Reshaping a nanobody against NusB

The starting design is a 116-residue nanobody with no settled way of sitting on its target, the transcription antitermination factor NusB from the Microgenomates group. Every structure and binding outcome here is a prediction drawn from modeled complexes, and none has been measured.

Target sequence: MKSKNDPRHQQRIKSIQALFAWGITGNLDDDTISPVIGEISKIDDLIKTAAPKWPIEQINKVELAILRYAIWELKNQPQTPPKVIIDEAIEISKEFCDTNSSAFVNAVLGNIYKKQNG

Starting nanobody: QLQLVESGGGLVQAGGSLRLSCTASGSTGIMGWFRQGPGKEREFVAVISSSEGFIYYVDSVKGRFTISRDNAKNTLYLQMNSLKSEDTAVYYCAAQDSRTGDFAYWGKGTRVTVSS

The two are predicted to dock like this:
């Protein structure tokens, strides 16, 4: 795993912070996450399929922001290995969420990745 | 039930500073500040994660307001600098329900009035 000082790690955190704020406010003028927001319906459908017991509104909002960004990367960044994307999401969840969050994030992203490659 | 109590509101001149505090009756996850100005709907101001590394501000307060917390005291702070008349509002402390991530716990608010 890359260190917490890795510029790519910090860039992911900033994007996730913006997505979190967008989820709270419903209003954001931040071009860094516009591509994610443009696909939000498709991304949320993948989350619903991978975690069918958890309506989007019942998912922790920090976890949801992490999932939304990671799924966008899985769909749109073919040059980034999926393991890197998933490992980064897990690391960020450990950094900013409670102890159960990384297991949830891992399970959801693992399910999405398996279905995308199945 | 988690209880939240705000303090530190008052009357302040434009350009001045004020520090709000919010004491929680127990440990909390994500916390935030919201405000409701006269005749307006309640709006988001700032949010901070329990680790303090996840912070976001509404654009209208960026660079002027600083959110912070002291987890040992279960206390959330909002340092408000360069205050404007538009910042006049009742300020509410809010805390996340850790299961849903929704802001489910709210204080009764503390009034801030910014005069010219």
């Amino acid at each position: 795993m890359k260190s917490k000082n890795d510029p790519r790690h910090q860039q992911r955190i900033k994007s996730i912070q913006a997505l979190f704020a967008w989820g709270i406010t419903g209003n954001l003028d931040d071009d860094t996450i516009s591509p994610v927001i443009g696909e939000i319906s498709k991304i949320d459908d993948l989350i619903k399929t991978a975690a069918p017991k958890w309506p989007i509104e019942q998912i922790n909002k920090v976890e949801l922001a992490i999932l939304r960004y990671a799924i966008w990367e899985l769909k749109n960044q073919p040059q980034t290995p999926p393991k890197v994307i998933i490992d980064e999401a897990i690391e960020i969840s450990k950094e900013f969420c409670d102890t159960n969050s990384s297991a949830f994030v891992n399970a959801v992203l693992g399910n999405i990745y398996k279905k995308q490659n199945g | 039930q988690l209880q939240l109590v705000e303090s530190g509101g008052g009357l302040v001149q434009a350009g001045g500073s004020l520090r709000l505090s919010c004491t929680a009756s127990g440990s909390t996850g994500i916390m935030g500040w919201f405000r409701q100005g006269p005749g307006k709907e309640r709006e988001f101001v700032a949010v901070i994660s329990s680790s303090e590394g996840f912070i976001y501000y509404v654009d209208s307060v960026k660079g002027r307001f600083t959110i912070s917390r002291d987890n040992a005291k279960n206390t959330l702070y909002l340092q408000m600098n360069s205050l404007k008349s538009e910042d006049t509002a009742v300020y509410y402390c809010a805390a996340q329900d850790s299961r849903t991530g929704d802001f489910a716990y709210w204080g009764k608010g503390t009034r801030v009035t910014v005069s010219s």

Residues are numbered sequentially along each chain, without an antibody numbering scheme. Each variant is built on the current lead, the best design so far, and compared with it.

The first variant changes Gly53 to Asp and Phe54 to Leu in CDR2, the nanobody's second binding loop, and is predicted to be affinity-reducing. Neither design docks reliably, so contacts cannot explain why. The pair trades a flexible glycine for a charge and removes an aromatic ring, and either could matter. The starting design remains the lead.

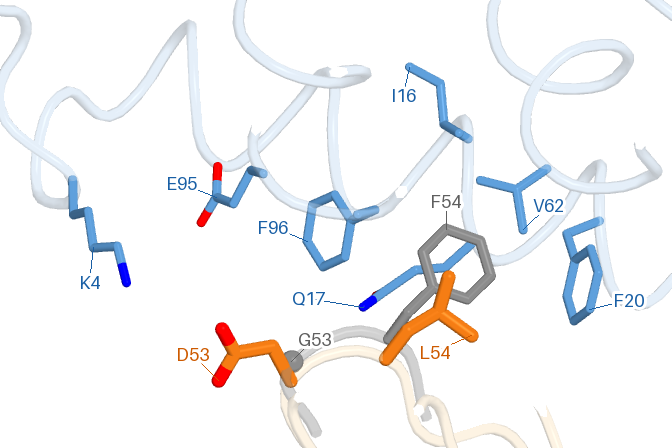
Gly53 to Asp and Phe54 to Leu near target Gln17, Phe20 and Phe96, with old side chains in gray, new ones in orange and target residues in blue. Each close-up shows one of several predicted models, with close polar atoms joined by dashes; some don't hold up in repeat predictions, and the text doesn't count them.

Next comes Gly53 to Ser, and modeled binding holds about steady. A small polar side chain seems tolerable at this point in CDR2, but the nanobody still has no clear placement, and the substitution is not kept.

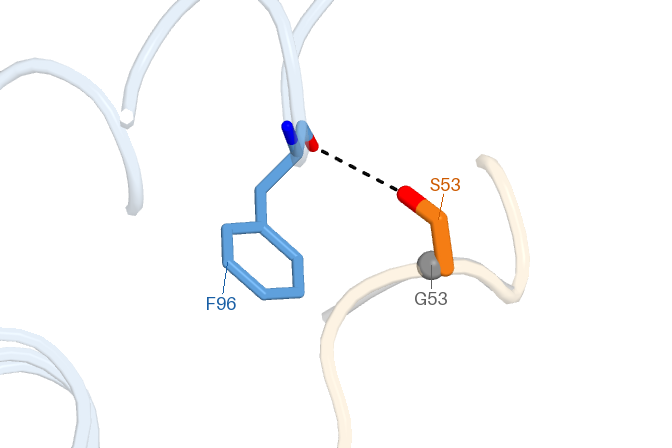
Gly53 to Ser beside target Phe96, with the old binder laid onto the new pose.

Changing Phe54 to Tyr and Tyr56 to Met amounts to a predicted setback. One ring gains a hydroxyl, while another, just past CDR2, gives way to a flexible chain. With no dependable complex to inspect, the cause stays open, and both substitutions are dropped.

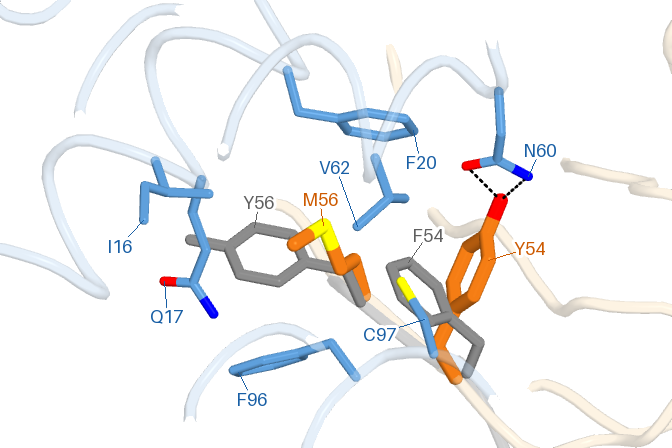
Phe54 to Tyr and Tyr56 to Met near target Gln17, Phe20 and Val62, with the old binder laid onto the new pose.

If we change Ser49 to Phe and Gly101 to Met, we can expect looser binding. Both put bulk where there was little, in CDR2 and in the third loop, CDR3, respectively. The docking remains uncertain and offers no explanation, so we continue from the starting design.

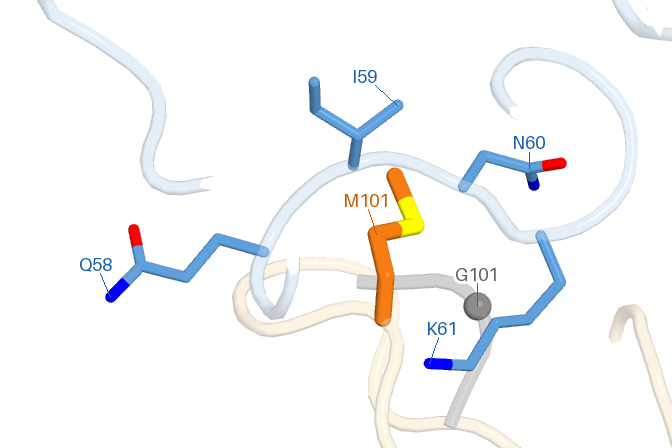
Gly101 to Met beside target Gln58, Ile59, Asn60 and Lys61.

In silico, the affinity of the Gln96 to Phe variant improves over the current lead. The nanobody now takes a definite position, with its new CDR3 ring resting against target Ile24 and Lys61. Isoleucine is nonpolar, and lysine has a long hydrocarbon stem beneath its charge, so phenylalanine plausibly suits this surface better than polar glutamine. This variant becomes the lead. The target has a Phe96 of its own, which is a different residue.

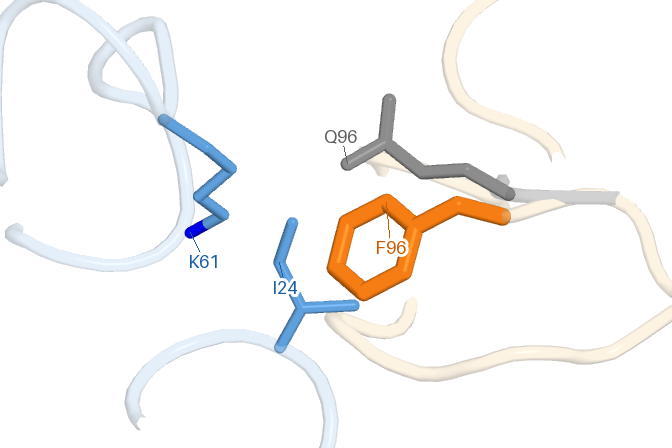
Gln96 to Phe beside target Ile24 and Lys61, with the old binder laid onto the new pose.

In this binder, changing Ile30 to Leu and Phe96 back to Gln reduces predicted binding. In the lead, Ile30 of the first loop, CDR1, lies against target Phe20, Ile24 and Lys61, sharing much of its patch with binder Phe96. The variant loses its defined placement. Undoing the previous gain could be enough to explain that, so the leucine's effect is unknown. Neither substitution is kept.

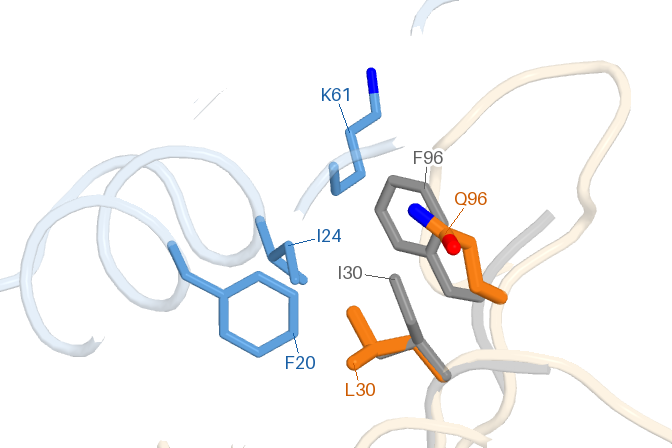
Ile30 to Leu and Phe96 to Gln near target Phe20, Ile24 and Lys61, with the variant laid onto the earlier pose.

The variant with Tyr56 to Ala and Ser98 to Ile is computed to be strongly affinity-reducing. The lead's Tyr56 covers target Ala18, Ala21 and Leu28 and hydrogen bonds to Asp30, whereas its Ser98, in CDR3, only grazes target Glu57. Alanine can replace neither the ring nor the hydroxyl, making it the likelier reason the docking becomes uncertain, though the two effects are not separated. The lead stands.

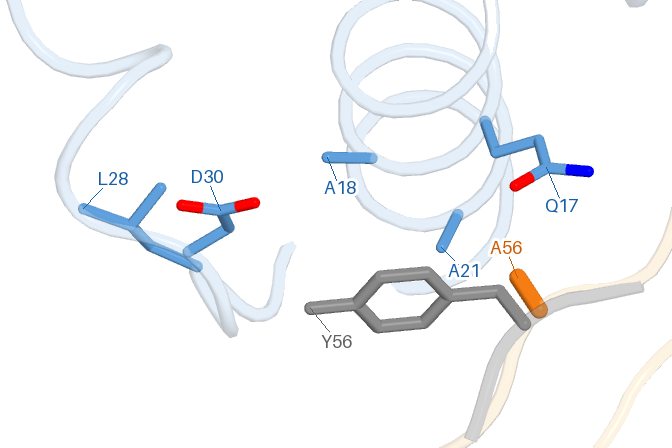
Tyr56 to Ala among target Ala18, Ala21, Leu28 and Asp30.

With Ser50 to Arg, modeled binding drops sharply. This CDR2 serine makes no lasting contact with the target, so no lost interaction explains why the variant fails to settle. A long, charged side chain might disturb the loop's shape, but that is a guess. The variant is set aside.

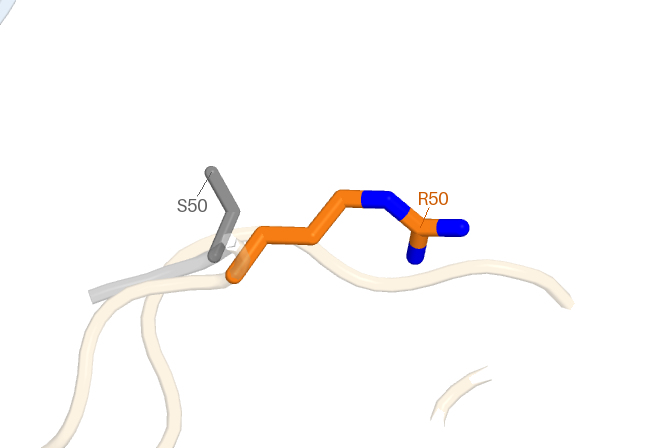
Ser50 to Arg, with the variant laid onto the earlier pose and no target residue near enough to draw.

Glu52 to Gly comes out as a neutral change in the prediction. Neither residue holds a steady contact with the target, which fits a CDR2 side chain that contributes little to the interface. The lead keeps its glutamate.

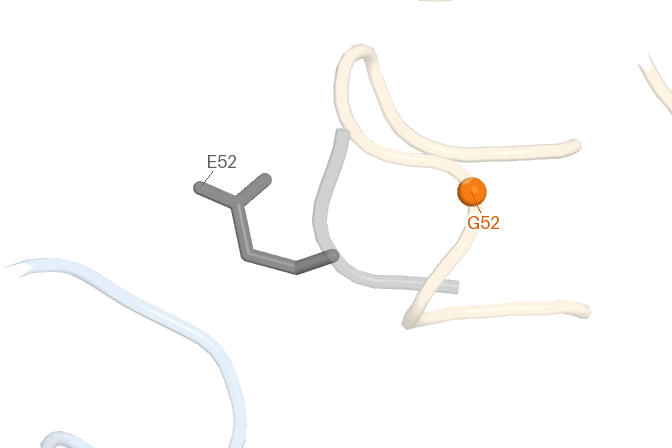
Glu52 to Gly, with the old binder laid onto the new pose and no target residue near enough to draw.

If we introduce Glu52 to Ile and Phe54 to Ser, the expected result is much looser binding. The lead's Phe54 nestles among target Ile16, Gln17, Phe20, Val62 and Phe96, a largely hydrophobic cluster. Small, polar serine would leave most of that surface uncovered, and the variant has no reliable placement. The missing ring is the stronger suspect, although the isoleucine may contribute. Both substitutions are discarded.

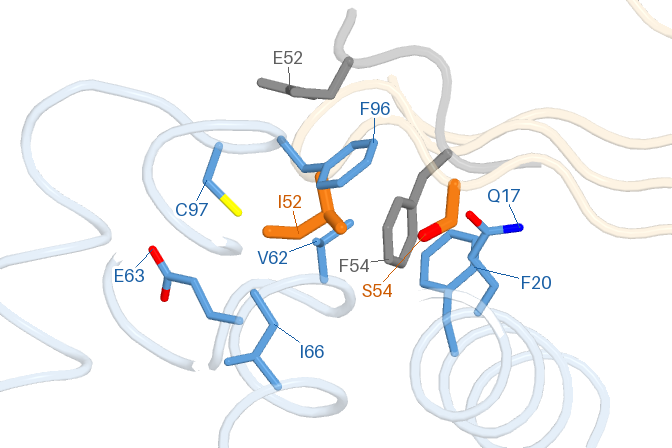
Glu52 to Ile and Phe54 to Ser near target Phe20, Val62 and Phe96, with the variant laid onto the earlier pose.

For Phe54 to Thr with Phe103 to Ser, computed affinity declines steeply relative to the current lead. Two rings go at once, one from the hydrophobic cluster and one, in CDR3, from against target Ile24. Their short polar replacements probably bury too little surface to hold the nanobody in place. The lead is unchanged.

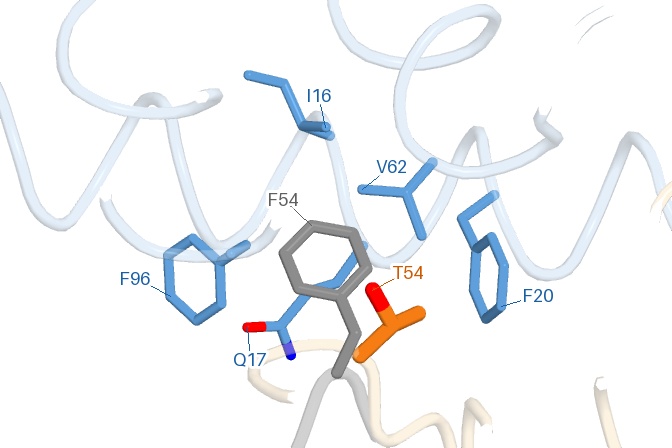
Phe54 to Thr near target Ile16, Phe20, Val62 and Phe96, with the variant laid onto the earlier pose.

In this nanobody, Ser49 to Arg greatly reduces predicted binding. The serine just brushes target Phe20 and Val62, at the edge of the same cluster. Arginine would bring bulk and charge to a nonpolar spot, which may be why no clear complex emerges. Serine stays.

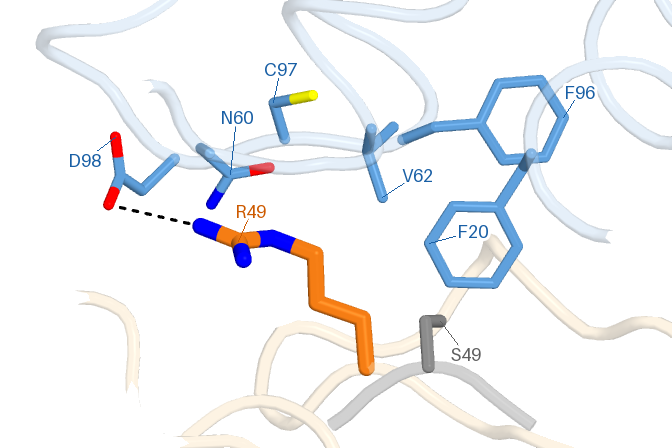
Ser49 to Arg near target Phe20, Asn60, Val62 and Phe96.

Phe54 to Tyr, this time alone, is classed by the prediction as strongly affinity-reducing. A single added hydroxyl is enough to unsettle the docking. The pocket around target Ile16, Phe20, Val62 and Phe96 may lack room for it, or may strip it of water without offering a good hydrogen bond. The lead keeps phenylalanine.

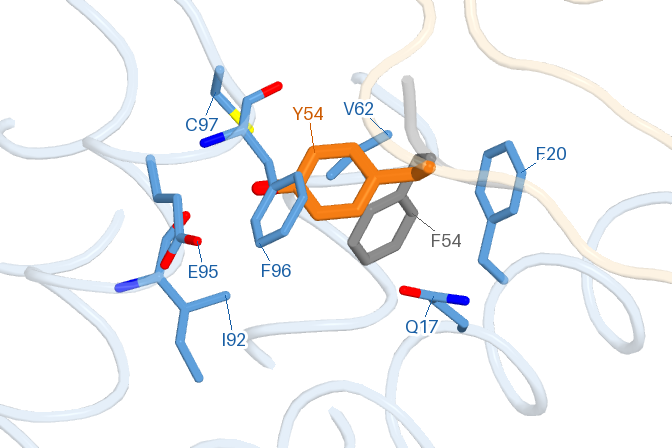
Phe54 to Tyr near target Gln17, Phe20, Val62 and Phe96, with the variant laid onto the earlier pose.

With Ser50 to Arg and Ile55 to Leu together in CDR2, modeled binding rises. The local contacts do not explain it: Arg50 has no steady partner on the target, and Leu55 only skims target Gln17, to which Ile55 made a backbone hydrogen bond. The whole nanobody shifts, however. Its framework residue Phe44 now meets target Ile24, its Ser49 meets target Phe96, and its Gly53 backbone bonds to Gln17, while its Ile30 leaves target Phe20, Ile24 and Lys61.

Arg50 alone was a large predicted loss on the same lead, so the leucine appears to change how the loop accommodates it. Whether leucine would help by itself is untested. Both substitutions enter the new lead.

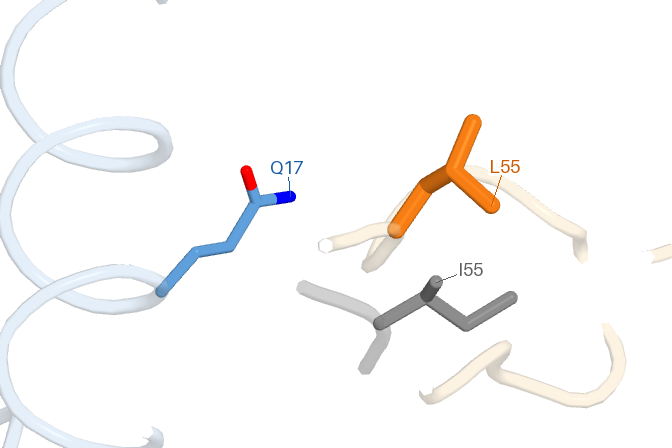
Ile55 to Leu beside target Gln17.

Tyr56 to Ile with Phe96 to Val adds up to a large predicted setback. In the shifted lead, Tyr56 lies across target Gln17, Ala18 and Ala21, and binder Phe96 sits against target Phe20, Asn60, Lys61 and Val62. The replacements are hydrophobic, yet the docking falls into doubt, suggesting that at least one site needs a ring's reach and flat face. Neither is carried forward.

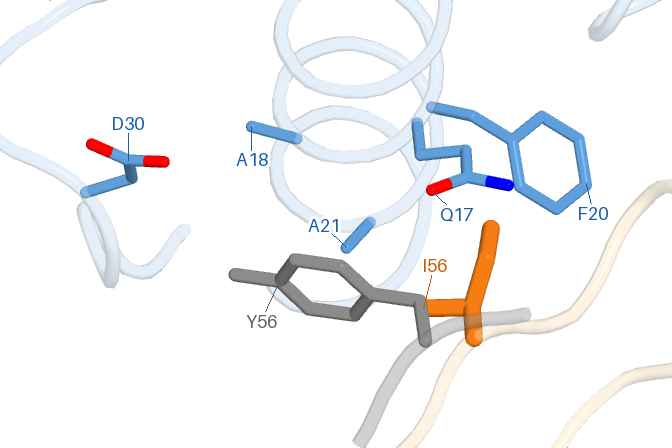
Tyr56 to Ile near target Gln17, Ala18 and Ala21.

If we change Phe54 to Trp and Gly101 to Met, we can expect far looser binding. The lead's Phe54 fits against target Gln17, Phe20 and Phe96, and its Gly101 makes a backbone-to-backbone hydrogen bond with target Lys61. Tryptophan may overfill the pocket, or methionine may disfavor the turn that supports this bond. The variant has no firm placement to tell these apart, and the lead stands.

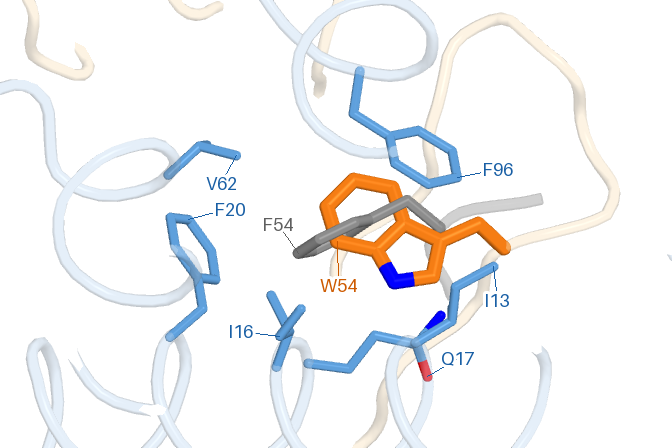
Phe54 to Trp near target Ile16, Gln17, Phe20 and Phe96, with the variant laid onto the earlier pose.

In silico, Gly29 to Gln with Thr100 to Ile improves affinity greatly over the current lead. Where glycine made no lasting contact, Gln29 reaches from CDR1 to hydrogen bond with the backbone of target Glu95 and lean on target Phe96. Position 100, in CDR3, has no steady target contact before or after, and the bond from binder Gly53 to target Gln17 disappears. The glutamine's new contacts offer the most visible explanation, but an indirect effect of the isoleucine cannot be excluded. Both pass into the new lead.

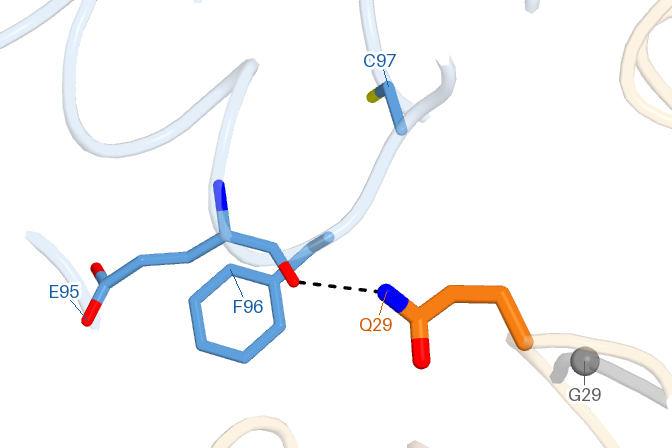
Gly29 to Gln beside target Glu95, Phe96 and Cys97.

In this binder, Phe54 to Tyr together with Phe96 to Tyr sharply reduces predicted binding. Both original rings press on target Phe20, and with the hydroxyls added the complex is no longer well defined. Tyrosine at 54 was already costly alone, so this says little about tyrosine at 96. Both phenylalanines stay.

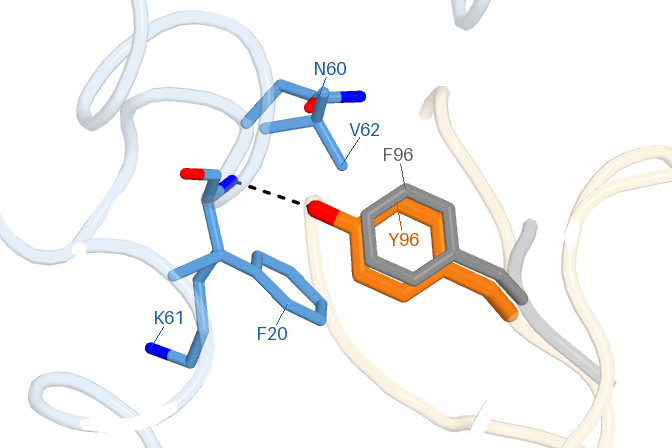
Binder Phe96 to Tyr among target Phe20, Asn60, Lys61 and Val62.

The variant with Tyr56 to Arg and Ser98 to Arg is predicted to be strongly affinity-reducing. The lead's Tyr56 rests on target Gln17, Ala18 and Ala21, and its Ser98 backbone bonds to target Asn60. Although target Asp29 and Asp30 lie near the tyrosine, the variant finds no dependable placement. Arginine may cover the alanines poorly at 56 or disturb CDR3 at 98. Neither substitution is kept.

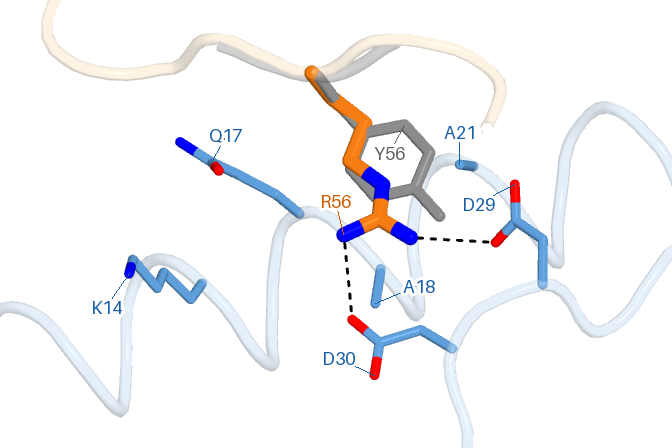
Tyr56 to Arg near target Gln17, Ala18, Ala21, Asp29 and Asp30.

The best design overall carries Gly29 to Gln, Ser50 to Arg, Ile55 to Leu, Gln96 to Phe and Thr100 to Ile. It is predicted to bind far better than the start, through a confidently modeled interface.

Final nanobody: QLQLVESGGGLVQAGGSLRLSCTASGSTQIMGWFRQGPGKEREFVAVISRSEGFLYYVDSVKGRFTISRDNAKNTLYLQMNSLKSEDTAVYYCAAFDSRIGDFAYWGKGTRVTVSS

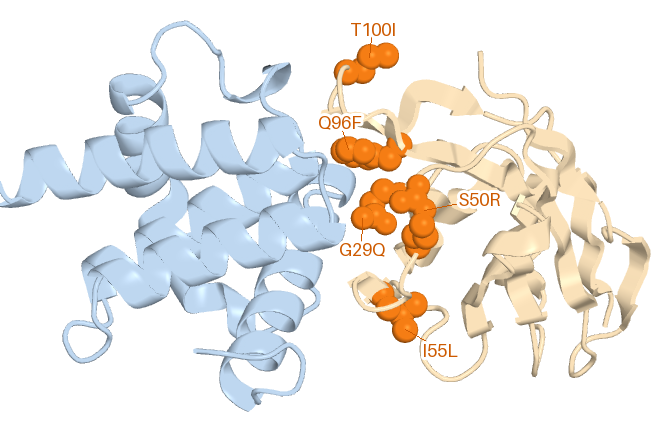
The final complex, with the target in pale blue, the binder in pale orange and side chains that differ from the start as orange spheres.

What the predictions favor against NusB is a set of aromatic rings around the helix bearing target Phe20. Binder position 54 is best served by phenylalanine, against target Gln17, Phe20 and Phe96: every variant replacing it fares worse, even with tyrosine as the only change. Phenylalanine at binder position 96, the one substitution that helps on its own, spans target Phe20 and the stretch from Asn60 to Val62. Binder Tyr56 covers target Gln17, Ala18 and Ala21, and all variants lacking it lose ground, though each has a second change. Binder Val47 and Phe103 add nonpolar cover on target Phe20, as binder Phe44 does on target Ile24 and Thr25.

Around this core, the favored design makes polar contacts. Its Gln29 reaches the backbone of target Glu95, the backbones of its Leu55, Ser98 and Gly101 bond to target Gln17, Asn60 and Lys61 respectively, and its Asp102 forms a salt bridge with that lysine. Its Asp59 sits against the like-charged target Asp29, a possible weakness left untested. The predictions favor keeping binder positions 49 and 101 small and taking Arg50 only together with Leu55. They argue against shrinking or enlarging the core rings, adding a hydroxyl at 54, or pushing a charge into the hydrophobic patch.